# Mutating a minibinder against a DUF1476 protein

The target is a DUF1476 domain-containing protein from Alphaproteobacteria.

Target sequence: MDNFNKRGKAEEAKAALSAELQFKAEARRNKRVGLWFADTVLGLSGDEQEAFASKTIEADFEESGSDDVLRFLRQQAENAGKTFDEGAVVSQMDKEYRLAIEELSQN

Starting binder: SREAEEAIARDIEAVRRYGEIALMLIDIIENRRLSDGDRRRAIEKLRIALRIYERALARLLAQ

Backbone model:
Amino acid sequence: MDNFNKRGKAEEAKAALSAELQFKAEARRNKRVGLWFADTVLGLSGDEQEAFASKTIEADFEESGSDDVLRFLRQQAENAGKTFDEGAVVSQMDKEYRLAIEELSQN
Amino acid sequence: SREAEEAIARDIEAVRRYGEIALMLIDIIENRRLSDGDRRRAIEKLRIALRIYERALARLLAQ
């Protein structure tokens, strides 16, 4: 049995777990940011709010190497005739990401 | 017990959430307007979502 192969598999497992944690945290962040934005900026509630949160998660998956979520939210504010406060949105995204990491790390 | 019921609820939620995410990603991948690079990245994300989904199912089956 090859010690080199065993070390390689261990590093791949650590990398995969890290990617999985990051994926979970980003999805949780995007859902919560979407709910927050739908409520506070767009005035949506109930099913419309939940649908918007799902669209916010989906926006991150269409990325071409840029921040698709931020661009998506800006476009939604513009379409609704609302002011887009980028600083507030970035701050909320950072907050929700930190909370998601903490929650997932405690579980 | 409450702890077991909460663990089951968390795993059912994970199955629901990452099943929905997998469906979103499949729809995106079928969109032929993606660059090759964007499609590859979406497929990698799909693999991650399905891994999380499968692990949650495995935990439920181990109950």

All structures and binding effects described here were predicted by computer, not measured.

## 1. Y18M, I21M and K45M

The interaction made by the Y18M, I21M, K45M variant was predicted to be far weaker than the starting design's, and no reliable pose emerged. Binder Y18 and I21, in the first helix, and K45, in the second, had all rested on target F23. I21 and K45 also touched target F61. Flexible methionines may have fitted this aromatic patch poorly.

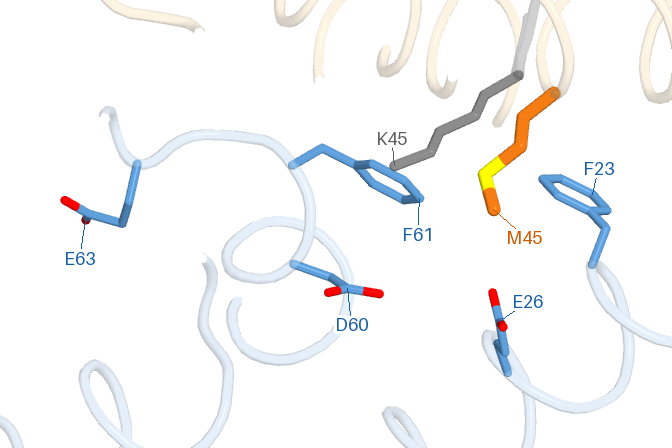
Binder K45M near target F23, D60 and F61, with the old side chain gray, the new one orange and target residues blue. Each close-up shows one of several predicted models, with close polar atoms joined by dashes; a bond that most other predictions lack is treated as absent in the text.

## 2. R41N, I48A and R51Y

The sequence containing R41N, I48A and R51Y bound far more loosely in the model, without a dependable pose. Binder R41 and R51 had only grazed the target, whereas I48 lay against its F23. Shortening I48 was a plausible cause, though it was not tested alone.

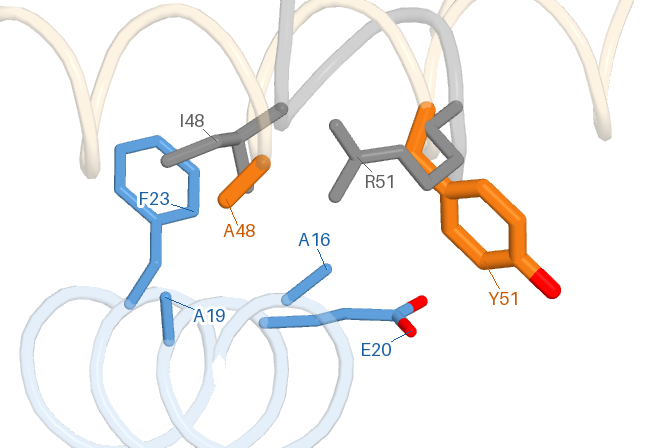
Binder I48A and R51Y near target A16, A19, E20 and F23.

## 3. R17W

The predicted verdict on R17W was improved binding. The arginine, in the binder's first helix, had placed a positive charge near target R28 and K31. Tryptophan instead packed against target K31 and I57, probably helping by replacing repulsion with nonpolar contact. This variant became the current lead.

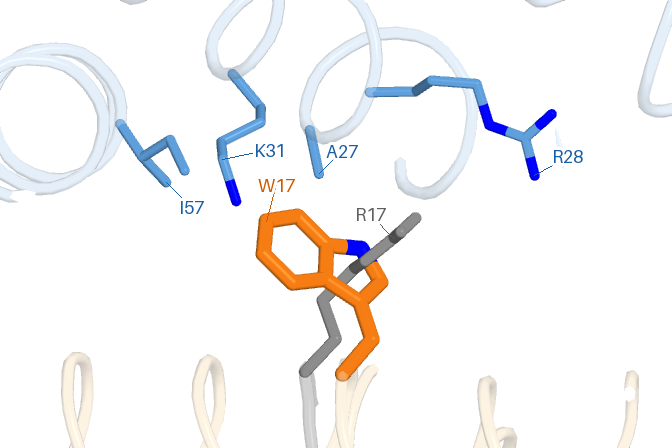
Binder R17W near target R28, K31 and I57.

## 4. M24Q

M24Q pushed predicted binding downward, so it was dropped. Binder M24 had nestled against target I57, E58 and F61. Glutamine exchanged that packing for hydrogen bonds to the side chain and backbone of target S54. Polar groups pay a price for shedding water, and these bonds apparently could not make up for the lost packing.

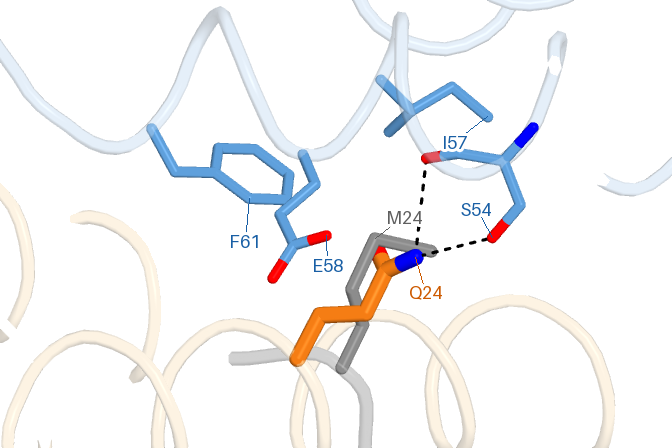
Binder M24Q near target S54, I57, E58 and F61.

## 5. Y18W

Y18W was expected to make the binder less potent than the current lead. Tryptophan touched target F23 and K24, as tyrosine had. Elsewhere, however, binder M24 lost target I57, and binder K45 lost its hydrogen bond to the backbone of target D60. The larger ring may have shifted how the helices sat.

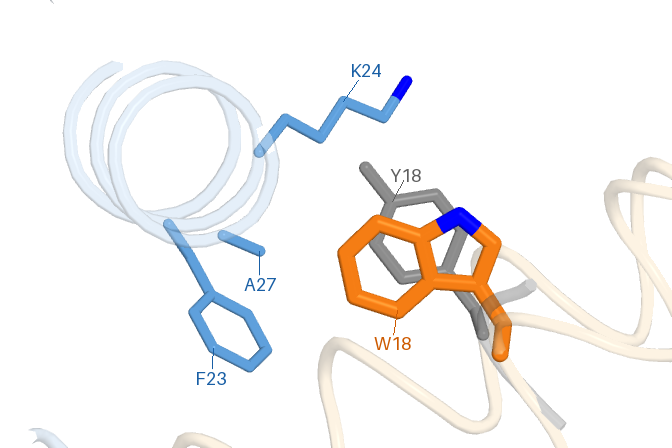
Binder Y18W near target F23, K24 and A27.

## 6. Y53H

The Y53H variant kept roughly the predicted strength of the current lead and was not adopted. Neither side chain at this position in the binder's second helix touched the target consistently, which probably explained the indifference.

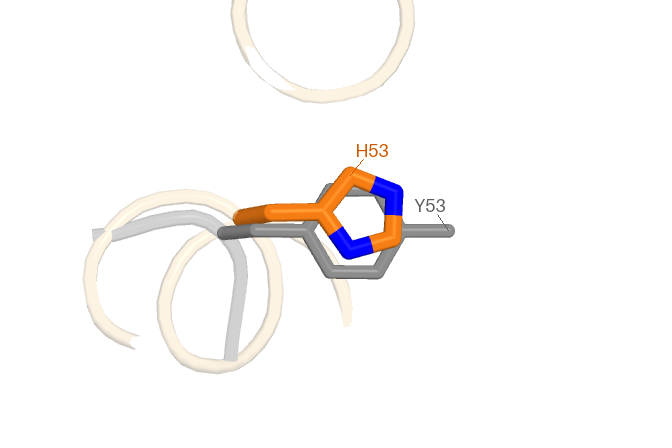
Binder Y53H, with no target residue close enough to draw.

## 7. R41M, K45E and R55E

The sequence containing R41M, K45E and R55E was modelled as binding much more loosely, with no trustworthy pose. Binder R41 had hydrogen-bonded to target S64, K45 to the backbone of target D60, and R55 had formed a salt bridge with target E20. Removing three positive charges and adding two negative ones likely suited these acidic surroundings badly.

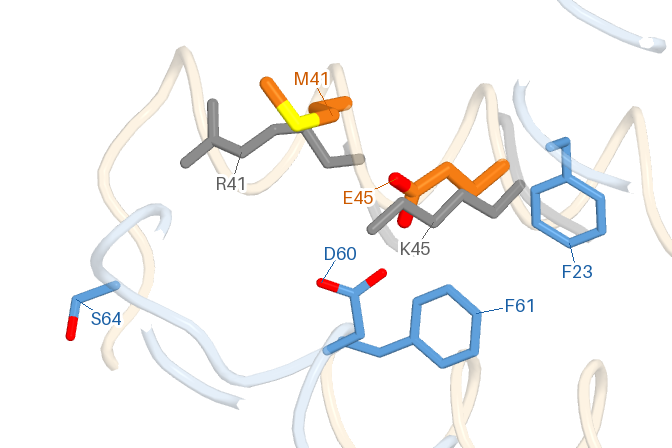
Binder K45E and R41M near target F23, D60, F61 and S64.

## 8. W17F, E20M and I48L

For W17F, E20M and I48L, the computed verdict was better binding. Binder F17 kept target I57 and touched A27 in place of K31. Binder M20 brushed target S54 and I57, where glutamate had made no lasting contact. Binder L48 retained target F23 and added E20. Better nonpolar fit may have outweighed losses elsewhere, including K45's hydrogen bond, but no mutation could be credited alone. All three entered the current lead.

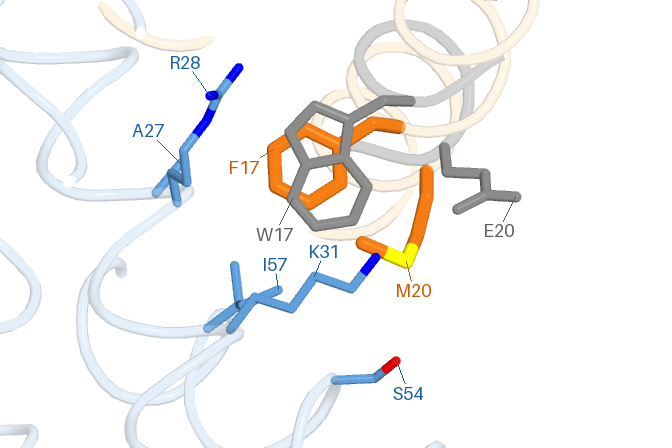
Binder W17F and E20M near target A27, K31, S54 and I57.

## 9. F17M, I21F and L48V

F17M, I21F and L48V together drove predicted binding sharply downward. Binder F21 added target F23 and A27 to isoleucine's contacts, and V48 added target A19. But M17 no longer held target A27 or I57, and binder M24 lost target I57 and E58. The bulky F21 may have displaced its neighbours.

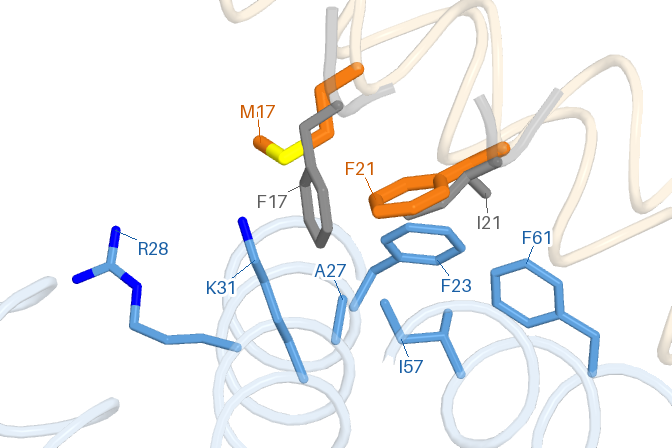
Binder I21F and F17M near target F23, A27, I57 and F61.

## 10. F17I, L25Q and L48A

F17I, L25Q and L48A were predicted to leave the binder far less potent, and its placement became uncertain. Binder F17 had covered target A27 and I57, L25 target F61, and L48 target E20 and F23. Smaller or more polar replacements probably weakened several parts of the hydrophobic interface at once.

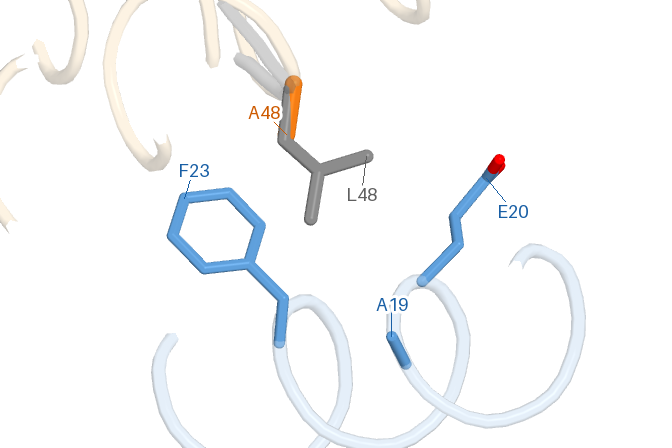
Binder L48A, laid onto the earlier design's pose, near target A19, E20 and F23.

## 11. Y18F

The interaction made by the Y18F variant lost predicted strength against the current lead. Binder Y18 had touched target F23, and phenylalanine added K24 and A27, so the contacts did not explain the decline. Tyrosine's hydroxyl may have mattered, although no hydrogen bond from it to the target was seen.

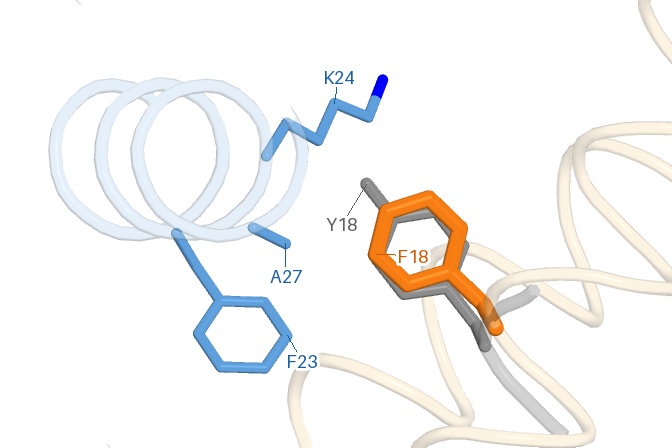
Binder Y18F near target F23, K24 and A27.

## 12. F17V, Y18W and I52W

The sequence containing F17V, Y18W and I52W bound far more loosely by prediction and found no convincing pose. Valine removed the binder's ring from target A27 and I57. The tryptophans replaced Y18, on target F23, and I52, on target E20, F23 and K24, possibly crowding that site. Y18W had already fared poorly alone.

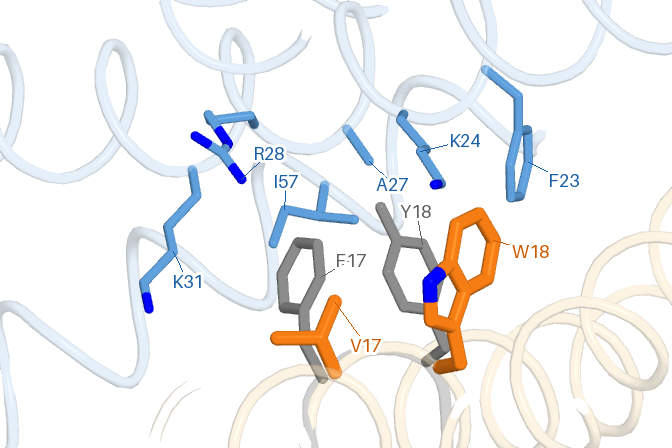
Binder F17V and Y18W, laid onto the earlier design's pose, near target F23, K24, A27 and I57.

## 13. R16P, A42L and L50E

With R16P, A42L and L50E, the modelled verdict was stronger binding. Binder positions 16 and 50 had no steady target contact before or after, but L42, in the second helix, reached target F61, which alanine had not. Binder R10 also met target N107, and R41 hydrogen-bonded to the backbone of target E63. Fuller burial of F61 was an appealing explanation, though A42L was not isolated. All three mutations joined the current lead.

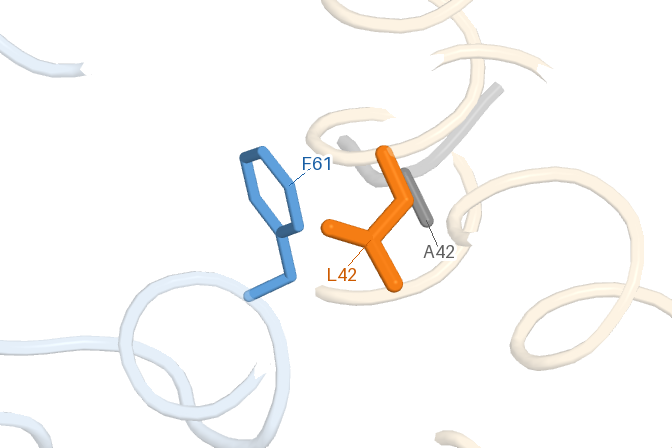
Binder A42L near target F61.

## 14. E13K, L25V and L42I

E13K, L25V and L42I sent computed binding steeply downward, leaving the pose unresolved. Binder E13 had made no regular target contact, while both leucines lay on target F61. Valine and isoleucine branch closer to the backbone and favor helices less, so they may have cradled that ring poorly.

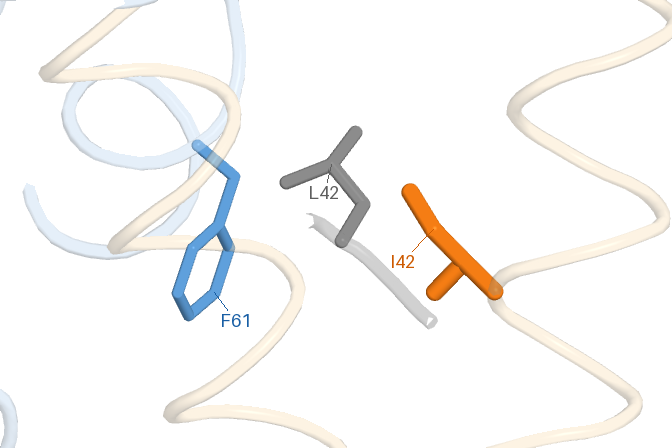
Binder L42I, laid onto the earlier design's pose, near target F61.

## 15. I12T, M24Q and I52T

I12T, M24Q and I52T were expected to lower the binder's potency. Binder position 12 stayed clear of the target. Q24 again hydrogen-bonded to target S54, this time keeping contact with E58. Binder T52 retained target K24 but lost E20 and F23. Both polar replacements at the interface may have contributed, and M24Q had been unfavorable alone.

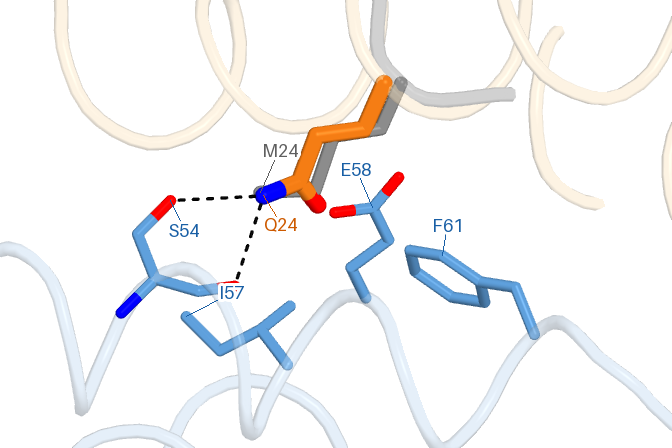
Binder M24Q near target S54, I57, E58 and F61.

## 16. L48S

The interaction made by the L48S variant was predicted to lose a great deal of strength. Binder L48 had packed against target E20 and F23, while serine reached only F23. A new salt bridge between binder K45 and target E26 did not compensate. This single mutation suggested that position 48 needed nonpolar bulk, consistent with the earlier alanine and valine variants.

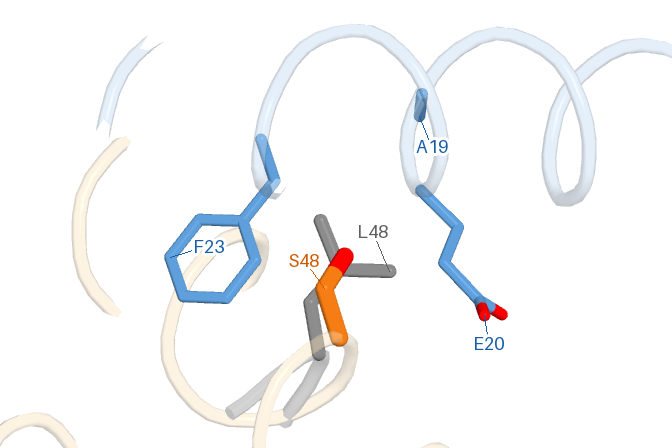
Binder L48S near target A19, E20 and F23.

## 17. E13Q, F17W and I21V

The sequence containing E13Q, F17W and I21V was computed to bind far more loosely, with no credible pose. Binder E13 had lacked steady contacts, F17 had touched target A27, K31 and I57, and I21 target I57 and F61. Tryptophan had served at position 17 before, so shortening I21 was a reasonable suspect, though the surrounding sequence had also changed.

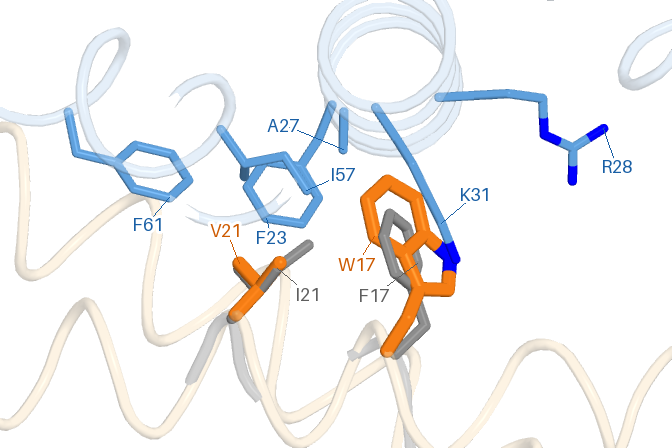
Binder F17W and I21V near target F23, A27, K31, I57 and F61.

## What this target wants from a binder

The best design came from variant 13. It carried R16P, R17F, E20M, A42L, I48L and L50E, and its predicted binding was far better than the start's, with a confidently modelled interface.

Final binder: SREAEEAIARDIEAVPFYGMIALMLIDIIENRRLSDGDRRRLIEKLRLAERIYERALARLLAQ

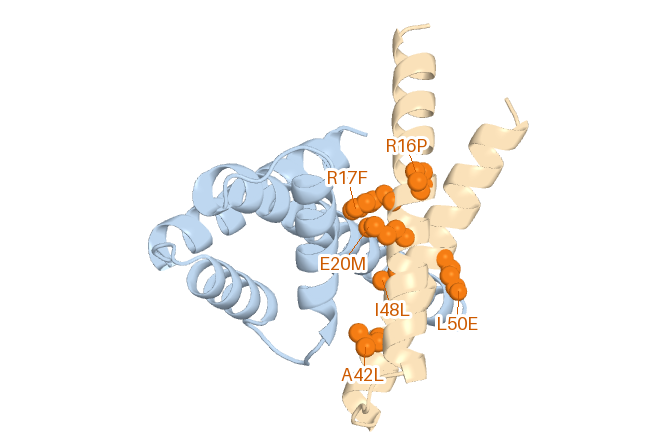
The final complex, with the target pale blue, the binder pale orange and side chains that differ from the start as orange spheres.

The predictions favored nonpolar cover for two target rings. Binder Y18, L48, A49 and I52 surrounded target F23, binder I21, L25 and L42 lay on target F61, and K45 spanned both. Single mutations supported an aromatic residue over arginine at binder position 17, facing target K31 and I57. They also supported tyrosine over phenylalanine or tryptophan at 18, methionine over glutamine at 24, and leucine over serine at 48.

Around this core, the models favored positive side chains near acidic ones, though none was tested alone. Binder R32 paired with target E58 and E62, and binder R51 and R55 with target E20.

The changes to avoid, by prediction, were shrinking the core residues, making them polar, enlarging Y18, or placing positive charge beside target R28 and K31. Evidence from combined mutations also argued against acids at binder positions 45 and 55.